# Nanobody mutations against a Luteipulveratus DUF4232 protein

Target, a DUF4232 domain-containing protein from Luteipulveratus (possibly one domain of it): MGYREMVITATNVGPVRCTLTGHATLALADENGGAIKGQQLPRVPMMDDKLVAAERHRLAPGKSAQVYLAWRGESAIAGLPQVKSLRMIATKGSALAPVTLTAHSLPIDIVQGSTFAISGWRAVPERH

Starting nanobody, numbered sequentially along its chain: QVQLQESGGGLVQAGGSLRLSCAASGSSISLYSVTWYRQAPGKQREWVATMFISGSTSYASSVEGRFTLSRDNAKNTVYLQMNSLKPEDTAVYYCNLNSILEDYWGQGTQVTVSS

The predicted pose of the binder on its target:
Amino acid sequence: MGYREMVITATNVGPVRCTLTGHATLALADENGGAIKGQQLPRVPMMDDKLVAAERHRLAPGKSAQVYLAWRGESAIAGLPQVKSLRMIATKGSALAPVTLTAHSLPIDIVQGSTFAISGWRAVPERH
Amino acid sequence: QVQLQESGGGLVQAGGSLRLSCAASGSSISLYSVTWYRQAPGKQREWVATMFISGSTSYASSVEGRFTLSRDNAKNTVYLQMNSLKPEDTAVYYCNLNSILEDYWGQGTQVTVSS
């Protein structure tokens, strides 16, 4: 019952089409800015991630793509510093940029030595 | 089902060495991130070191340069070589095998470093 996930959305705010490929790279930090190092997996087991591994996502201006961050919440390691901020390299060659966390985001109880996964980039589902 | 058995703890004088073992059964240890944590009485659990699935390692600053992780896939075992031990290293050491869907813990092995 400890499986958790969140969605990270990237939006092309520029005037030209851009391309996202592969898996994003995350940098995780605790409340003091200390790096939290865990096992990053390129595949989310609760999703059929096989088809996304090598796909290219061309985003027109104003369009978005998303990735899933998945991890296992661990009460047995309570008391260890937990993730309080995230930064991301969206695709090879991109700058490391902060990920905005909202008040309704789940606690990201990833600690040193935890395993987490990030999916390949995928289209934002249409609503309804 | 995966089971873990830690061993190799004991009493040692400051400056001495111990090698802890974390032996797994029921699955290949190479499929998991393997982490050692330690806990002294009345203190919070502390991260010690992790061997990632790739075989790369990361260490807490308090042990870096003194402790070394290694893995023997034929014996399905991860080792923590602890050199230049200090009284501050006294704790119960726990081995953890971790994946996104699974989490396994050993029973712990006591390490006591006397001055």

Every structure and binding outcome described here is computed rather than measured.

## The CDR2 and CDR3 contacts

### Trial 1

Problem: What does S58W/I100V do to the starting nanobody?

Solution: Computed binding goes down sharply, and no reliable complex emerges. In CDR2, S58 only grazes target K37, while in CDR3, I100 sits in a largely hydrophobic pocket formed by target Y3, P45, A70, W71 and F116. Either the added bulk or the trimmed pocket residue could be responsible. The starting design remains the parent.

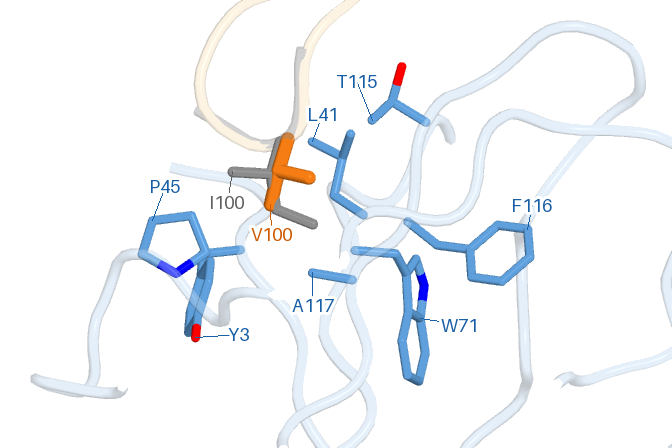
I100V near target Y3, P45, W71 and F116, with the old side chain gray, the new one orange and target residues blue. Here and below, any dashes link polar atoms that lie close in one sampled model; some don't hold up in repeat predictions, and the text doesn't count them.

### Trial 2

Problem: How does I100V/D103S, both in CDR3, compare with the parent?

Solution: It ranks better and becomes the parent. V100 keeps the pocket contacts and adds target T115. D103 lay near the like charge of target E74, whereas S103 hydrogen-bonds to that glutamate, as framework W105 now does too. Relieved repulsion is a plausible reason, though neither mutation is isolated. Valine's fit here casts suspicion on S58W in trial 1.

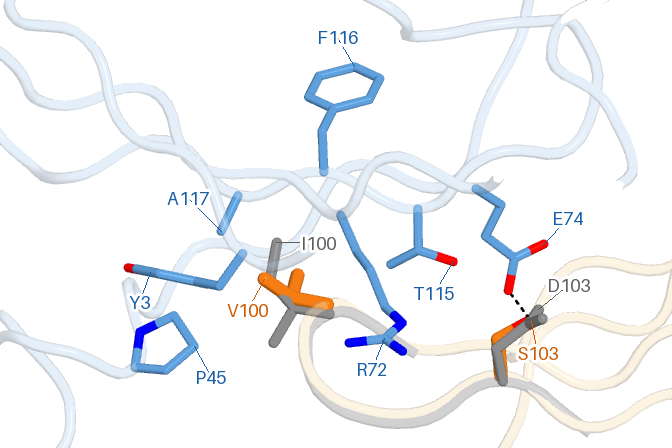
I100V/D103S with target Y3, P45, E74 and F116.

### Trial 3

Problem: What follows from F52Y/N98L?

Solution: The variant is a far poorer predicted binder, without a dependable pose. The parent's F52 rests against target G38 and Q39, and its N98, in CDR3, hydrogen-bonds to target G113 and T115. Leucine cannot make asparagine's side-chain bonds, which may explain the drop, although tyrosine's added hydroxyl could contribute.

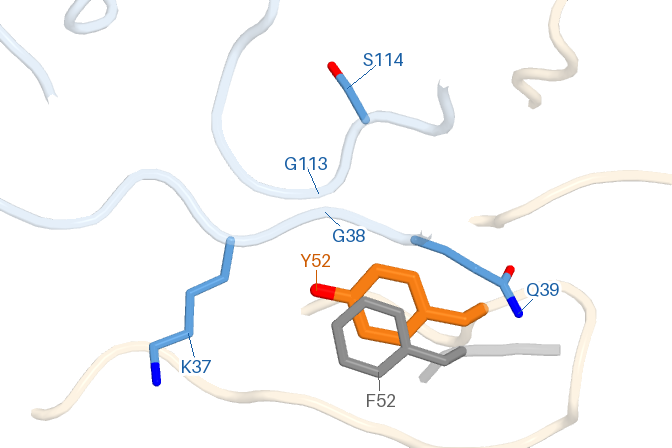
F52Y beside target K37, G38 and Q39.

## Around target Q39 and E74

### Trial 4

Problem: How does S33T/F52I, in CDR1 and CDR2, fare?

Solution: Computed binding goes up, making this the new parent. T33 keeps serine's contact with target Q39 and gains a hydrogen bond to target T115, perhaps because its methyl group helps orient the hydroxyl. I52 gives up target G38 but still touches Q39, so an aromatic ring appears unnecessary. The gain belongs to the pair.

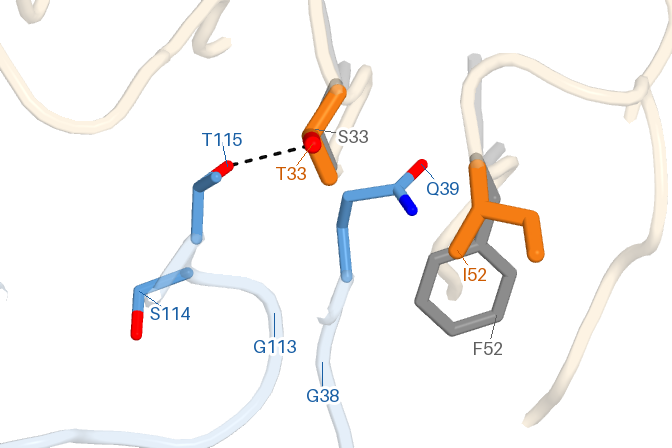
S33T/F52I with target G38, Q39 and T115.

### Trial 5

Problem: What is the effect of N98F/S103Q?

Solution: The design ranks far worse, and its placement is uncertain. Phenylalanine removes the amide through which N98 bonds to target G113 and T115. Glutamine may be too long to reproduce the bond from S103 to target E74. Either could matter.

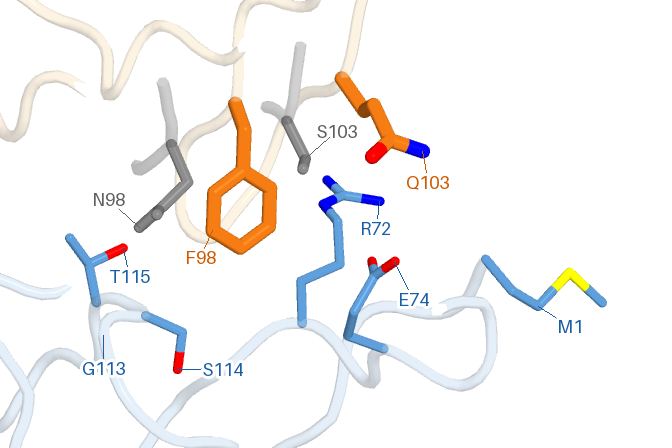
N98F/S103Q near target E74, G113 and T115.

### Trial 6

Problem: Where does I53Y/L101V stand?

Solution: It ranks about level with the parent, which is retained. Y53 preserves the backbone hydrogen bond to target Q39 and also reaches target L41. The shorter V101 holds on to target P45 but loses Y3. The changes may offset each other, or both may matter little.

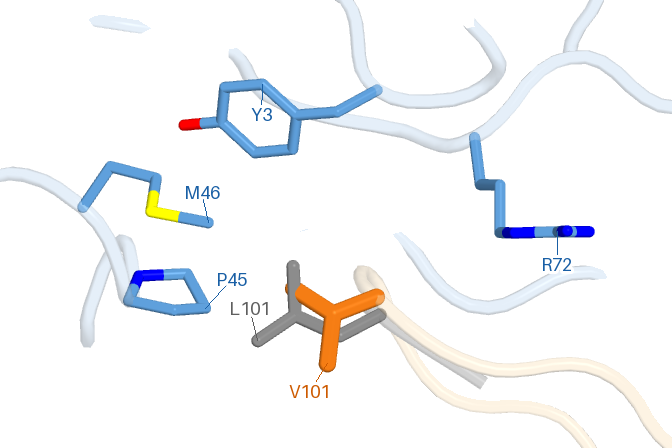
L101V with target Y3, P45 and M46.

## The CDR3 pocket and the neighbouring loops

### Trial 7

Problem: What happens with I52L/V100W?

Solution: Computed binding falls steeply. L52 adds contact with target G38, and W100 spreads beyond valine's pocket to target L41, R72 and A117. Meanwhile, T33 loses target Q39 and T115, and the nanobody's T35 loses its bond to the backbone of target G113. The large ring may shift the nanobody enough to disturb CDR1.

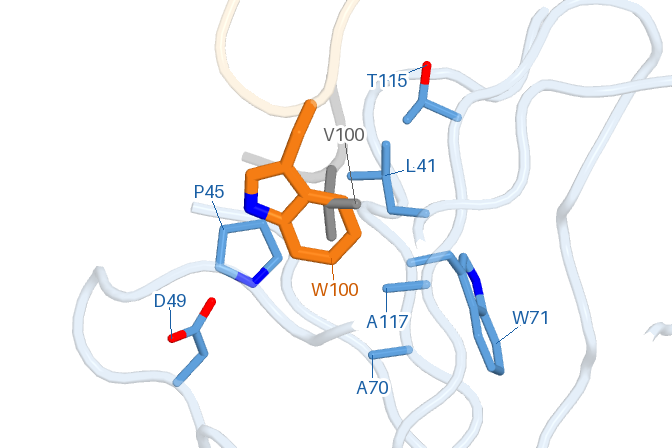
V100W among target L41, P45, W71 and A117.

### Trial 8

Problem: How does V100A/S103D perform?

Solution: It is a much poorer predicted binder, with no trustworthy pose. Alanine probably underfills the pocket that V100 occupies, and aspartate puts a negative charge back where S103 bonds to target E74. Their shares cannot be separated.

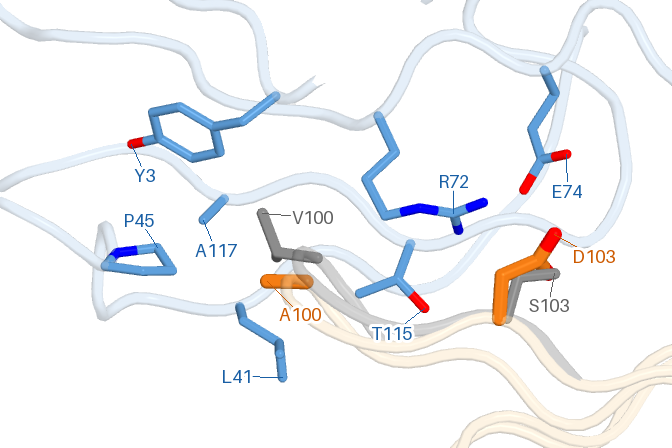
V100A/S103D laid onto the parent's pose, with target Y3, P45 and E74.

### Trial 9

Problem: What does T50Q/I53H, both in CDR2, change?

Solution: The variant ranks far worse. Q50 keeps threonine's contact with target G113 and adds a hydrogen bond to its backbone, while H53 retains isoleucine's contacts with target Q39. Elsewhere, the backbone of L101 gains a bond to target R72, and framework Y37 loses target I77. These contacts do not readily explain so large a drop.

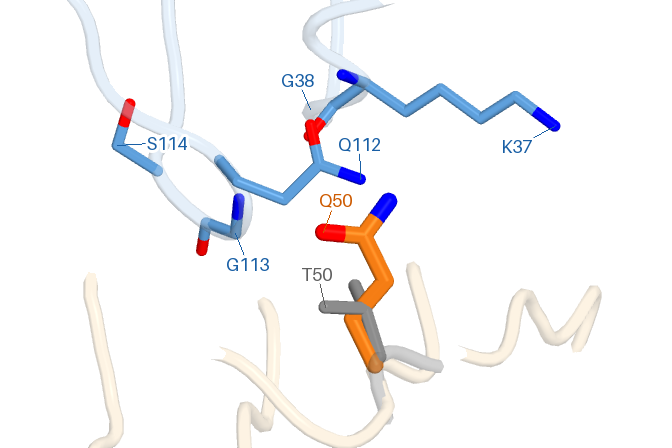
T50Q beside target K37, Q112 and G113.

### Trial 10

Problem: What comes of T33S/S103D?

Solution: Computed binding drops heavily, leaving no credible complex. The parent's hydrogen bonds from T33 to target T115 and from S103 to target E74 are both at stake. The starting design had a pose with S33 and D103, so their cost seems to depend on the surrounding residues.

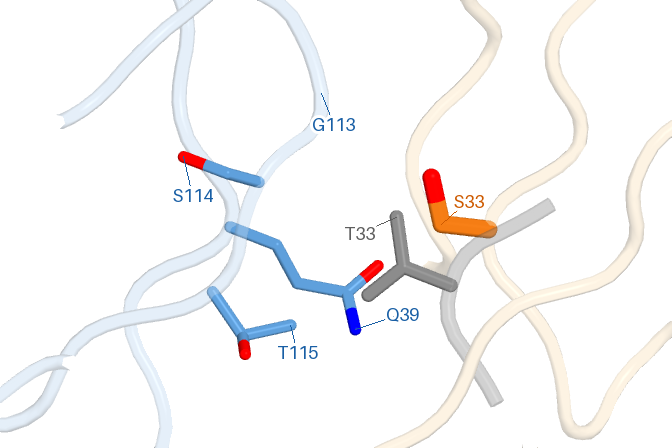
T33S with target Q39, G113 and T115.

### Trial 11

Problem: How does T50L/V100F compare?

Solution: It is a poorer predicted binder. L50 touches target K37 instead of G113, and F100 extends the pocket contacts to target L41, T115 and A117. T33 and T35 lose the same contacts as in trial 7. This repetition suggests that an aromatic residue at 100 buys packing at CDR1's expense, though both trials include a second mutation.

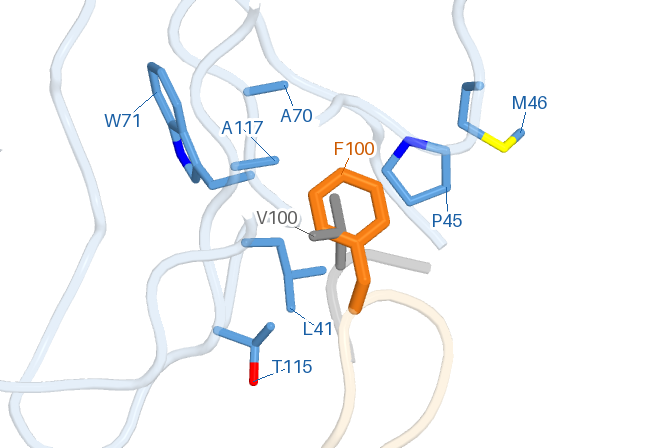
V100F among target L41, P45, W71 and A117.

### Trial 12

Problem: What does I53Y/V100A yield?

Solution: It ranks far worse and cannot be placed with confidence. In the parent, I53 meets target Q39 and V100 fills the pocket. Since Y53 was tolerated in trial 6, alanine is the likelier cause, presumably by leaving hydrophobic surface uncovered.

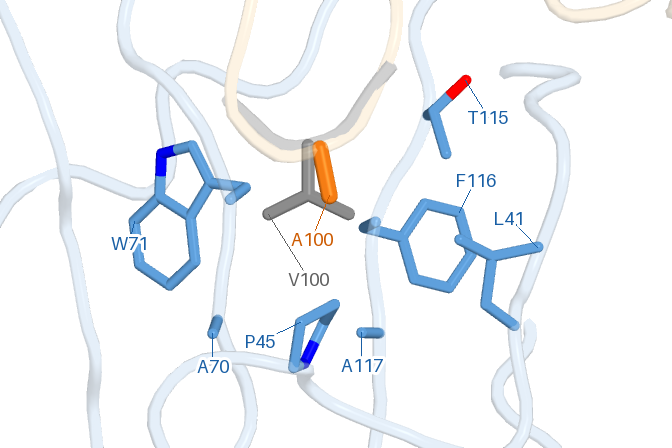
V100A with target P45, A70, W71 and F116.

## Around target G113 and Q39

### Trial 13

Problem: What is the result of T35N/T57P, in CDR1 and CDR2?

Solution: This is a better predicted binder and takes over as parent. Like threonine, N35 touches target G113 and bonds to its backbone. Position 57 has no lasting target contact before or after. The nanobody's W47 and S58 gain contact with target K37, while N98 loses target S114 and some bonding to T115. Proline may stiffen CDR2, but the contacts leave the cause open.

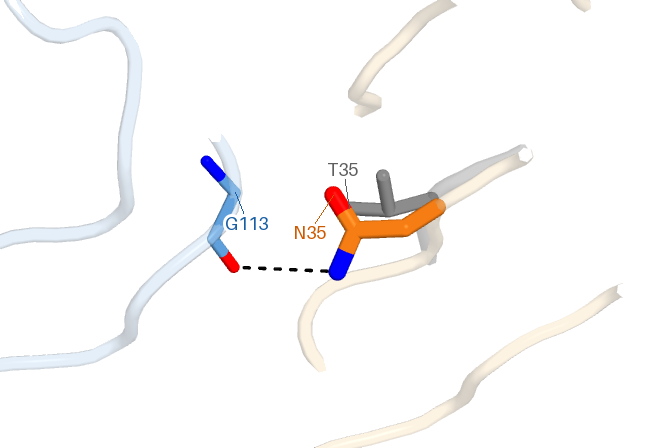
T35N next to target G113.

### Trial 14

Problem: How does T50Y/N98Y fare?

Solution: Computed binding goes far down, and no convincing pose remains. T50 and N98 both meet target G113, and N98 also bonds to target T115. Large rings probably crowd this close approach to the target backbone.

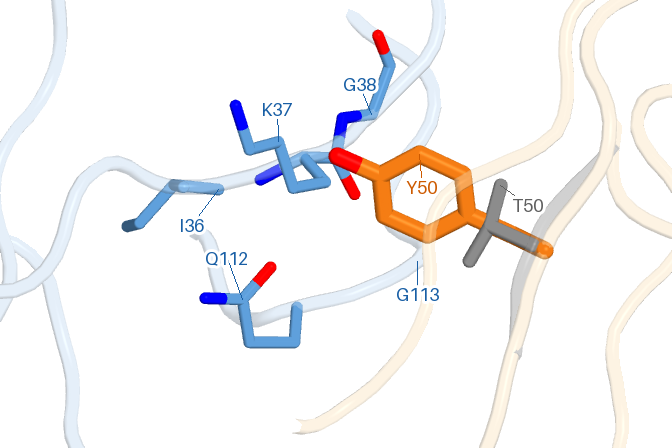
T50Y laid onto the parent's pose, near target K37, Q112 and G113.

### Trial 15

Problem: What does I53N/L101E do?

Solution: The design ranks worse. N53 keeps the backbone bond to target Q39 and adds a side-chain bond; T33 also bonds to Q39, and N98 regains bonding to target T115. E101 retains target P45 and R72 but loses leucine's contact with Y3. The cost of placing a charge on this hydrophobic surface may outweigh the new bonds.

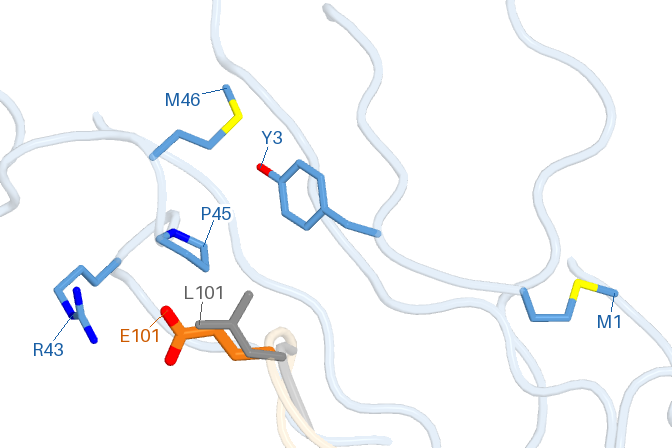
L101E with target Y3, P45 and M46.

### Trial 16

Problem: What follows from T33I/N98Q?

Solution: It is a far poorer predicted binder, lacking a reliable pose. Isoleucine has no hydroxyl to continue the bond from T33 to target T115. Glutamine keeps the amide of N98 but may overshoot target G113 and T115. Either mutation could be responsible.

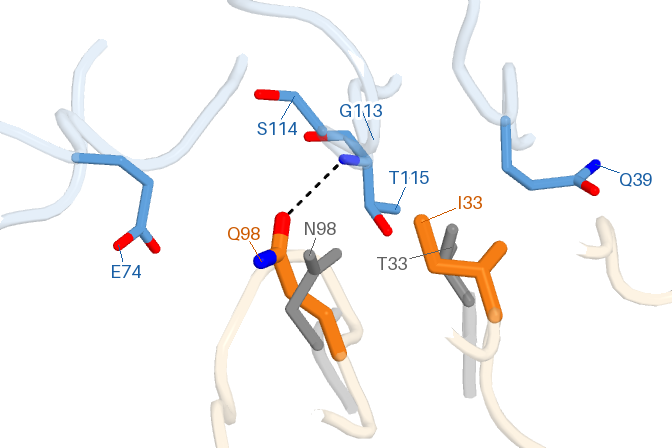
T33I/N98Q with target Q39, G113 and T115.

## The interface as a whole

The best design comes from trial 13 and carries S33T/T35N/F52I/T57P/I100V/D103S. It ranks far better than the start, with a confidently predicted interface.

Final nanobody: QVQLQESGGGLVQAGGSLRLSCAASGSSISLYTVNWYRQAPGKQREWVATMIISGSPSYASSVEGRFTLSRDNAKNTVYLQMNSLKPEDTAVYYCNLNSVLESYWGQGTQVTVSS

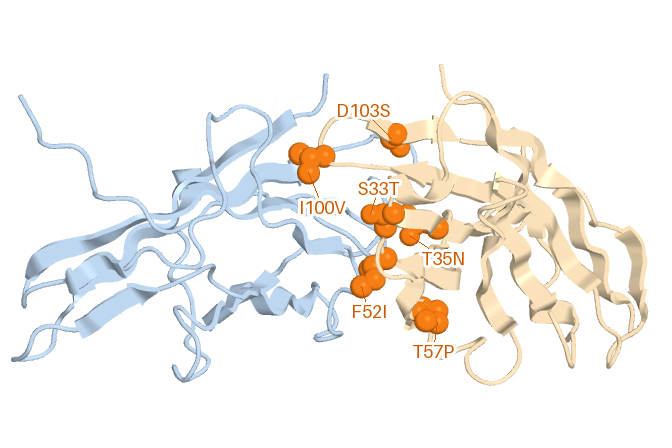
The final complex, with the target pale blue, the nanobody pale orange and side chains that differ from the start as orange spheres.

The predictions favor a medium-sized, branched hydrophobic residue at nanobody position 100, in the pocket of target Y3, P45, A70, W71 and F116, with L101 alongside. Variants with alanine or an aromatic residue at 100, or glutamate at 101, all rank worse.

Along target G113 to T115, they favor compact polar side chains: T33, N35, T50 and N98. Every variant replacing N98 loses its pose, and every one enlarging T50 ranks worse, although each carries a second mutation.

Near target E74, a small neutral hydrogen-bond donor such as S103 is preferred, and a negative charge is best avoided. I52 and I53 cover target Q39, with 53 bonding through its backbone. Framework Y37, W47 and W105 complete the interface around target K37, E74, I77 and Q112, and remain untested. Throughout, extra contacts alone do not ensure better computed binding.